Swapping side chains on a minibinder for a MarR family regulator

The target is a MarR family winged helix-turn-helix transcriptional regulator from Actinomycetota. Its sequence, which may cover just one domain, is: MCYRTANVLGALGIALTDAQNAVLGASSGLAPTDAAALNAVAVAPGCSIGAMQVALGITQPGTVRAVDRLAGAGLVERRAGMDGRTVSLHLTSAGQELWQRQADARLDWLRQTIERLPAAERADVERVVSALLTAVTGDEESAERICRLCDEYRCPQDRCPVTLAIGPGS

The site combines a patch of small, mostly nonpolar helix residues with an acidic stretch and neighboring loops. The starting minibinder has 65 residues: MFPQRKFLRKAARGEATREDLKELIRKLPKEHFEDFLERYREFLRRVLPDFTPEEFIEFYDEVRR

A model of the two together, with the target as the first chain:
Amino acid sequence: MCYRTANVLGALGIALTDAQNAVLGASSGLAPTDAAALNAVAVAPGCSIGAMQVALGITQPGTVRAVDRLAGAGLVERRAGMDGRTVSLHLTSAGQELWQRQADARLDWLRQTIERLPAAERADVERVVSALLTAVTGDEESAERICRLCDEYRCPQDRCPVTLAIGPGS
Amino acid sequence: MFPQRKFLRKAARGEATREDLKELIRKLPKEHFEDFLERYREFLRRVLPDFTPEEFIEFYDEVRR
């Protein structure tokens, strides 16, 4: 019983990951890393390369290459940071439009998937998904990676189970 | 770490201060900061004593004039 449920949970994780990647590719034309980088600049205008690296969970050179691709596509621009030695990342107008398209497409797919459930079960999804996110969130870096595609403007972070799972000194 | 997320995590732990919120002024563009204050107005009222968004918008203008 417990092992069957665990196996099915794992399969759901794969299915949801694959579906989100497919939706991002179809809506924005971006590979998963680049879609997450675009999202990082959208939800944190002015962010640094270092902050983005934590969210992406990849190497610093890999992060720089993602920024280079987005900049070369006219989606992101670099500005000088406050100390003149760091980079401050900002969306262009084209980047804002593409980000909105990918964010909407992702949430539309997820929302439509939930809506296929009977109404009584939809409240169970919210409760159980929140409980599972609380259980698997380990530290601030893992939280940044979990949230790398989240539309922060539509999902209040003060009530986010990931944000709330990170306690004092965790 | 994104500075607004870092602030919210600190606030959720009961550790955020008014000075922590003022520090976001140095890290966020004005429109982002104003949107942040409006989106989190109710939460900020609960975790910061005597919070009003107008006070911090005015302080933003003073810091950035």

All structures and outcomes here come from computation, and none from measurement.

At the start, binder F2 lies on the nonpolar patch around target A40, A44 and A51, while binder R5 forms salt bridges with target E144 and E152. Each mutant is made from the best design so far, called the baseline, and compared with it. Every swap is in the binder.

What does Q4->E do? In the binder's first helix, Q4 hydrogen bonds to target E152 and the backbone of V43. The swap is predicted to diminish binding, so Q4 stays. The mutant cannot be placed reliably on the target. Glutamate lacks glutamine's hydrogen bond donor and would bring a negative charge near target E152, which may explain the loss.

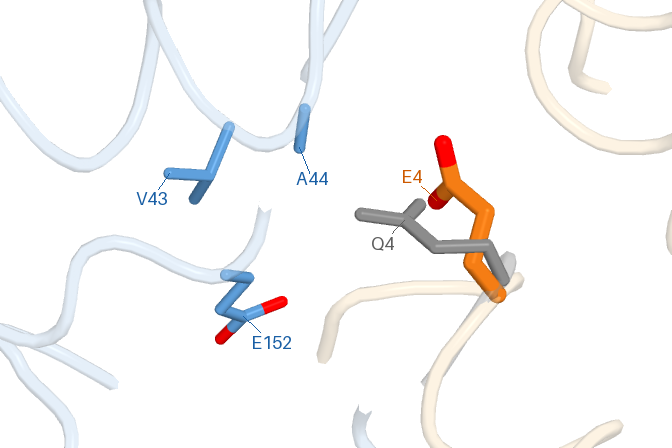
Q4->E near target V43, A44 and E152, with the old side chain gray, the new one orange and target residues blue. In every panel, a dashed line is a polar contact in that particular model; the discussion ignores those that don't recur across predictions.

How does Y40->H fare? Y40, in the binder's third helix, rests against target P156 and D158 and hydrogen bonds to the backbone of Q157. The modelled interaction gets stronger, and this mutant becomes the baseline. The binder shifts, bringing H40 against target Y153. Binder F2 gains target M52, while binder Q4 meets target A44 and trades its backbone partner from V43 to P45. Binder L8 and R13 lose their packing against target Q157 and P168, respectively. The smaller ring may let the whole binder settle into a better fit.

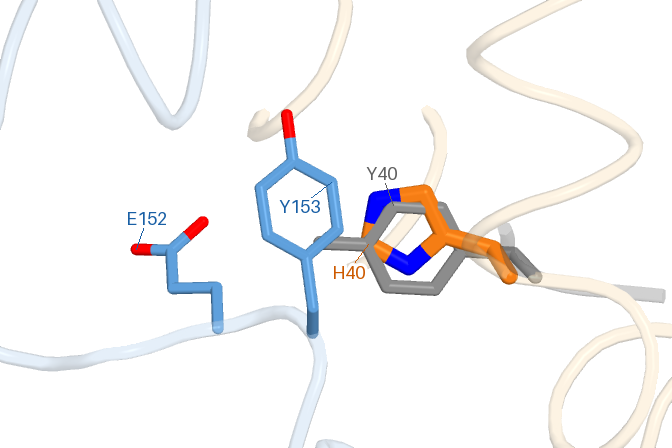
Y40->H near target E152 and Y153, with the old binder laid onto the new pose.

What comes of K10->R? Binder K10, in the first helix, has no lasting contact with the target. Predicted binding is essentially unchanged, and the baseline keeps lysine. Arginine finds no steady partner either, so the swap probably just exchanges one positive charge for another outside the interface.

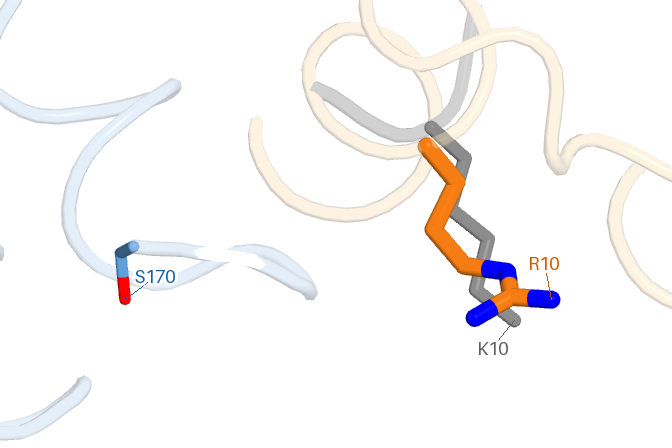
K10->R, shown with target S170.

What happens with R39->Q? From the third helix, binder R39 lies against target Y153. The calculation disfavors the swap, and it is dropped. Glutamine still touches Y153 and even hydrogen bonds to it, so the contacts alone do not explain the result. Arginine's flat, positively charged end may suit the aromatic ring and the acidic surroundings better.

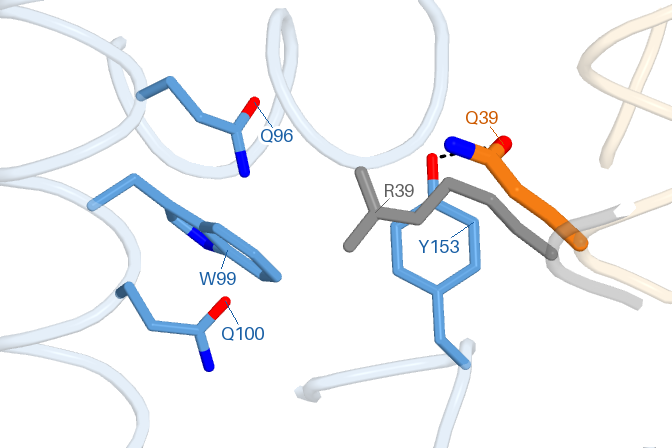
R39->Q among target Q96, W99, Q100 and Y153.

How does the nonpolar patch respond to F2->M? In the binder's opening loop, F2 now covers target A40, A44, C47, A51, M52 and A55. The modelled interaction gets weaker, and F2 is retained. Methionine reaches only A40 and A44, suggesting that its slender, flexible chain leaves too much of the patch uncovered.

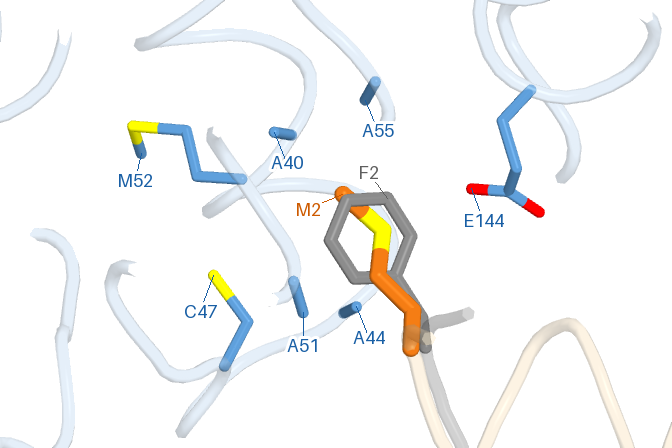
F2->M beside target A40, A44, C47, A51, M52 and A55.

And what about F2->W? This replaces the same phenylalanine, on the same alanine-rich patch, with a double ring. It is predicted to diminish binding sharply and is not kept. No dependable bound arrangement emerges, perhaps because tryptophan is too bulky for the space.

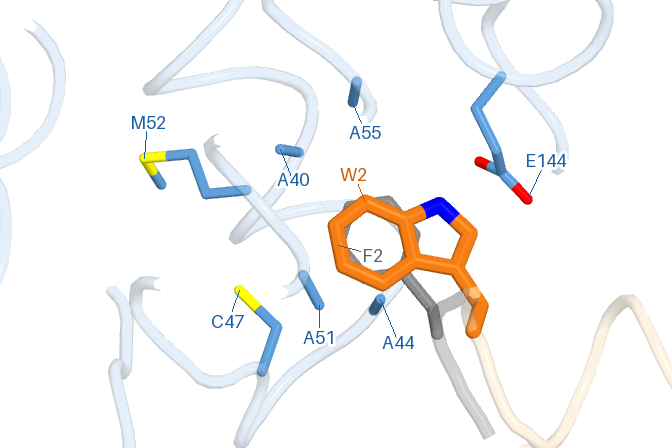
F2->W beside target A40, A44, C47, A51, M52 and A55.

What follows from A12->R? Binder A12, in the first helix, sits against target Q157 and D158. This mutant is strongly disfavored by the calculation, so alanine remains. Its position on the target becomes uncertain. Although arginine could in principle pair with D158, there may be room here for only a small side chain.

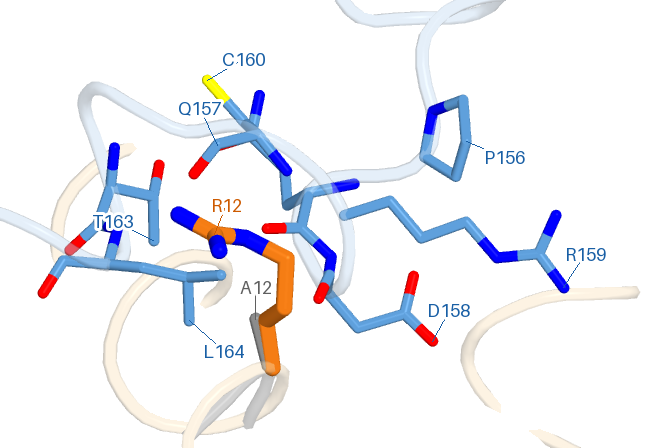
A12->R laid onto the baseline's pose, near target P156, Q157, D158, R159 and T163.

What do R39->V and R46->E do together? Both sit in the binder's third helix, where R39 touches target Y153 and R46 forms a salt bridge with target D158. The modelled interaction gets much weaker, and neither swap is kept. The mutant has no well-defined placement. Valine may be too short to reach Y153, and glutamate may repel D158, but their effects cannot be separated here.

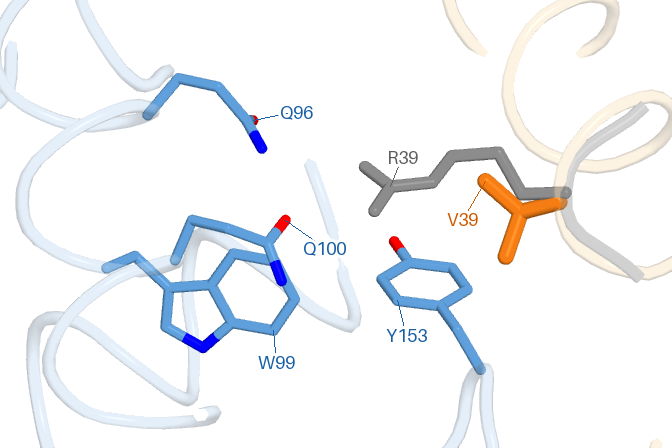
R39->V laid onto the baseline's pose, near target Q96, W99, Q100 and Y153.

How does L8->M with E15->S compare? Binder L8, in the first helix, only grazes target E152 and Q157, while E15, in the following loop, leans on target P168. The calculation has no real preference, and the baseline stands. Methionine settles against Q157, whereas serine has no regular partner. A gain may offset a loss, or both contacts may matter little.

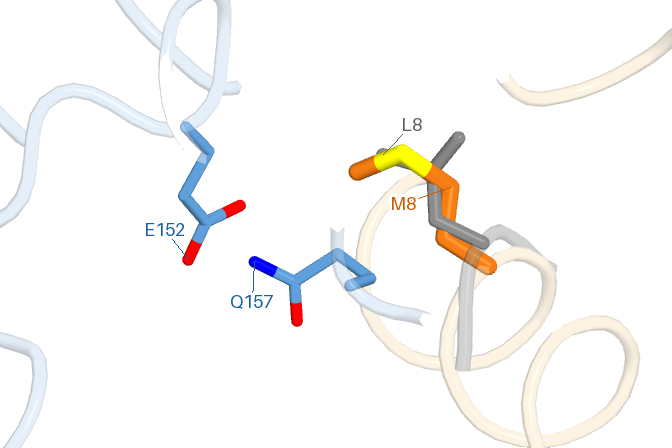
L8->M next to target E152 and Q157.

What is the effect of P29->Q? P29 sits in the loop before the binder's third helix and touches target M82. The swap is predicted to boost binding and joins H40 in the baseline. Glutamine also touches M82, so the contacts offer no clear explanation. Replacing proline may relax the loop, and the longer side chain adds a group capable of hydrogen bonding.

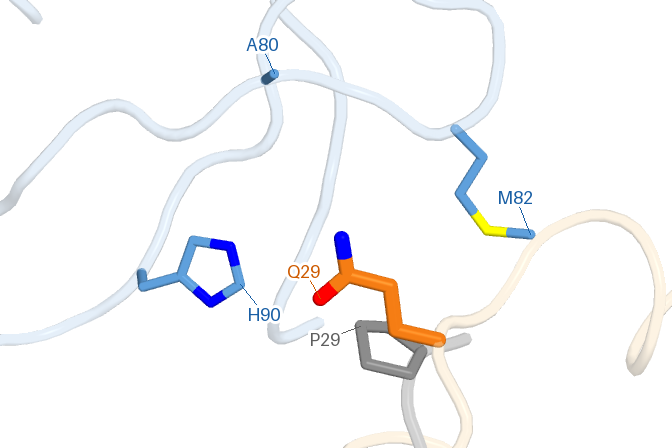
P29->Q near target A80, M82 and H90.

Where does R39->L lead? Binder R39 still rests on target Y153. Leucine is heavily disfavored by the calculation, and arginine stays. The mutant cannot be positioned with any certainty. Taken with the glutamine result, this suggests that neither a nonpolar nor a neutral polar side chain readily replaces arginine's reach and charge.

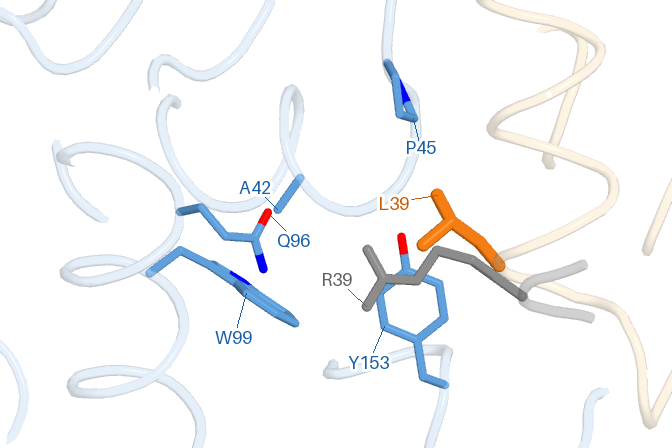
R39->L among target A42, P45, Q96, W99 and Y153.

What if R9->N is paired with R39->Q? In the first helix, binder R9 forms a salt bridge with target E144, hydrogen bonds to T163 and lies against T163 and I166. Binder R39 contacts target Y153. The pair is predicted to diminish binding greatly and is discarded. No trustworthy bound structure results. Asparagine probably cannot replace the long, charged R9, though R39->Q was already unfavorable alone on an earlier baseline and may share the blame.

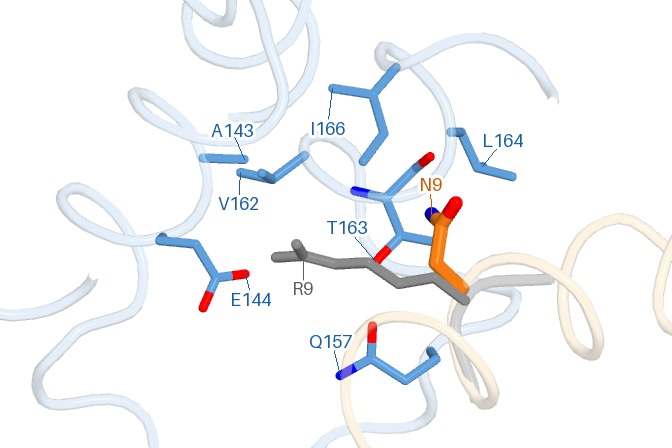
R9->N laid onto the baseline's pose, near target E144, Q157, T163 and I166.

What results from F2->L with H32->D? Binder F2 covers the nonpolar patch, while H32, in the third helix, touches target P45 and H90 and hydrogen bonds to H90. The modelled interaction gets much stronger, and both swaps enter the baseline.

Leucine keeps target A40, A44, C47, A51 and A55, gives up M52, and uses its own backbone to hydrogen bond to target E144. Aspartate leaves P45 but holds its packing and hydrogen bond with H90. Elsewhere, binder R5 loses packing against target E144 and gains a hydrogen bond to the backbone of C147, and binder R13 comes to rest on target T163 and I166. Leucine may fit the patch more snugly, and aspartate may be a better partner for H90. Neither swap is tested alone, so the credit belongs to the pair.

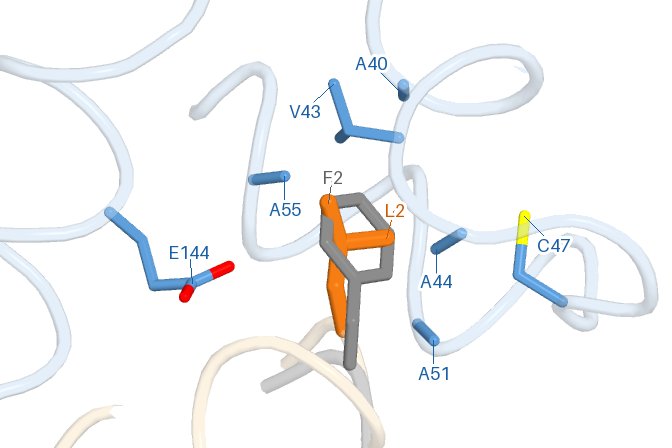
F2->L beside target A40, A44, C47, A51, A55 and E144.

How do A12->Y and E15->T play out? Binder A12 is tucked against target Q157 and D158, and binder E15 meets target P168. The calculation strongly disfavors this mutant, leaving the baseline as it is. Tyrosine touches target Q157, D158, T163 and L164 and hydrogen bonds to the backbone of D158, while threonine makes no sustained contact. Binder R13 gains target P168 but loses its hydrogen bond to the backbone of T163, and binder V47 parts from target D158. The large ring may make its new contacts at its neighbors' expense. That would agree with A12->R, although E15->T could also contribute.

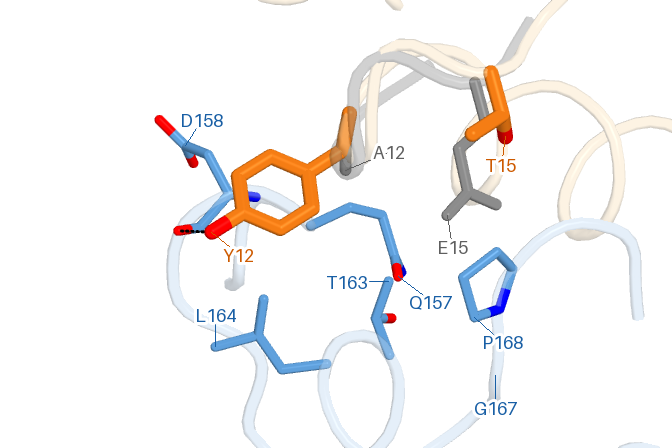
A12->Y and E15->T near target Q157, D158, T163, L164, G167 and P168.

What does L28->E bring? Binder L28, in a loop, only brushes target P45 and M82. The swap is predicted to diminish binding and is left out. Glutamate stays just as marginal, but binder D32 loses its packing against target H90. Meanwhile, binder M1 gains contact with target E141 and a backbone hydrogen bond with A51, and binder R9 reaches target A143. The cause is unclear, though leucine may help hold the binder's loop and the nearby D32 in place.

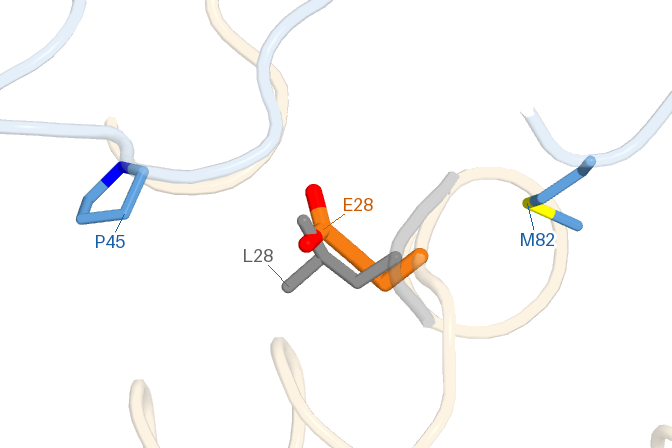
L28->E near target P45 and M82.

How does the charge reversal K27->E turn out? In the binder's second helix, K27 makes only glancing contact with target G46 and M82. The modelled interaction stays about as strong, and the swap is not adopted. Glutamate skims the same residues, and binder M1 picks up target V54. Charge seems to matter little at this edge of the site.

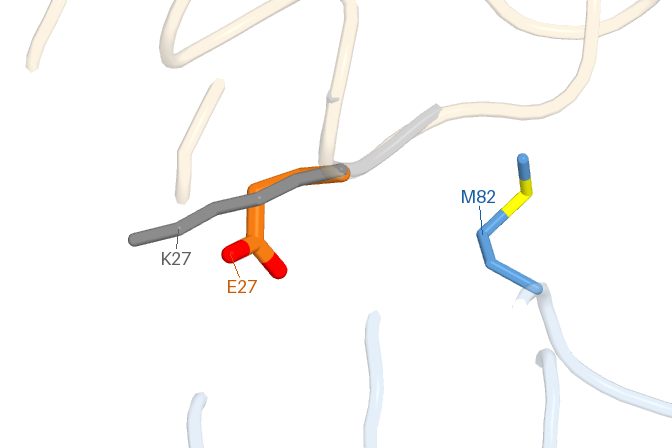
K27->E, shown with target M82.

The best design overall carries F2->L, P29->Q, H32->D and Y40->H, which together are predicted to boost binding greatly over the start. Its interface is modelled with confidence, and its sequence is: MLPQRKFLRKAARGEATREDLKELIRKLQKEDFEDFLERHREFLRRVLPDFTPEEFIEFYDEVRR

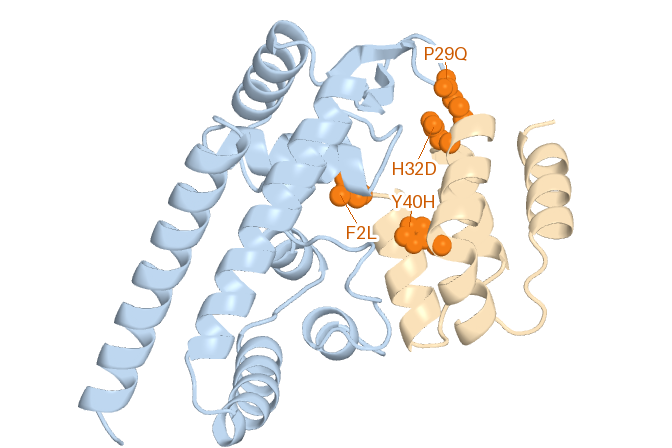
The whole final complex, with the target pale blue, the binder pale orange and side chains that differ from the start as orange spheres.

What, then, does this target want from a binder? The predictions favor a nonpolar side chain at binder position 2 that covers the patch formed by target A40, A44, C47, A51 and A55. Leucine serves in the best design, alongside an aspartate at position 32 that hydrogen bonds to target H90, whereas methionine and tryptophan both fall short of phenylalanine. The predictions also prefer histidine to tyrosine at position 40, against target Y153, and glutamine at positions 4 and 29, which in the final model hydrogen bond to the backbones of target P45 and A80, respectively.

Along the acidic stretch, the favored design relies on arginines. Binder R5 pairs with target E144 and E152, binder R9 with target E144, and binder R46 with target D158, while binder R13 holds the backbone of target T163 and binder R39 lies on target Y153. The evidence is most direct for R39, the only one of these changed by itself. The predictions argue against replacing that arginine, putting bulk in place of A12, or introducing glutamate at positions 4 and 28. They also show that extra contacts at one residue need not make the modelled interaction stronger.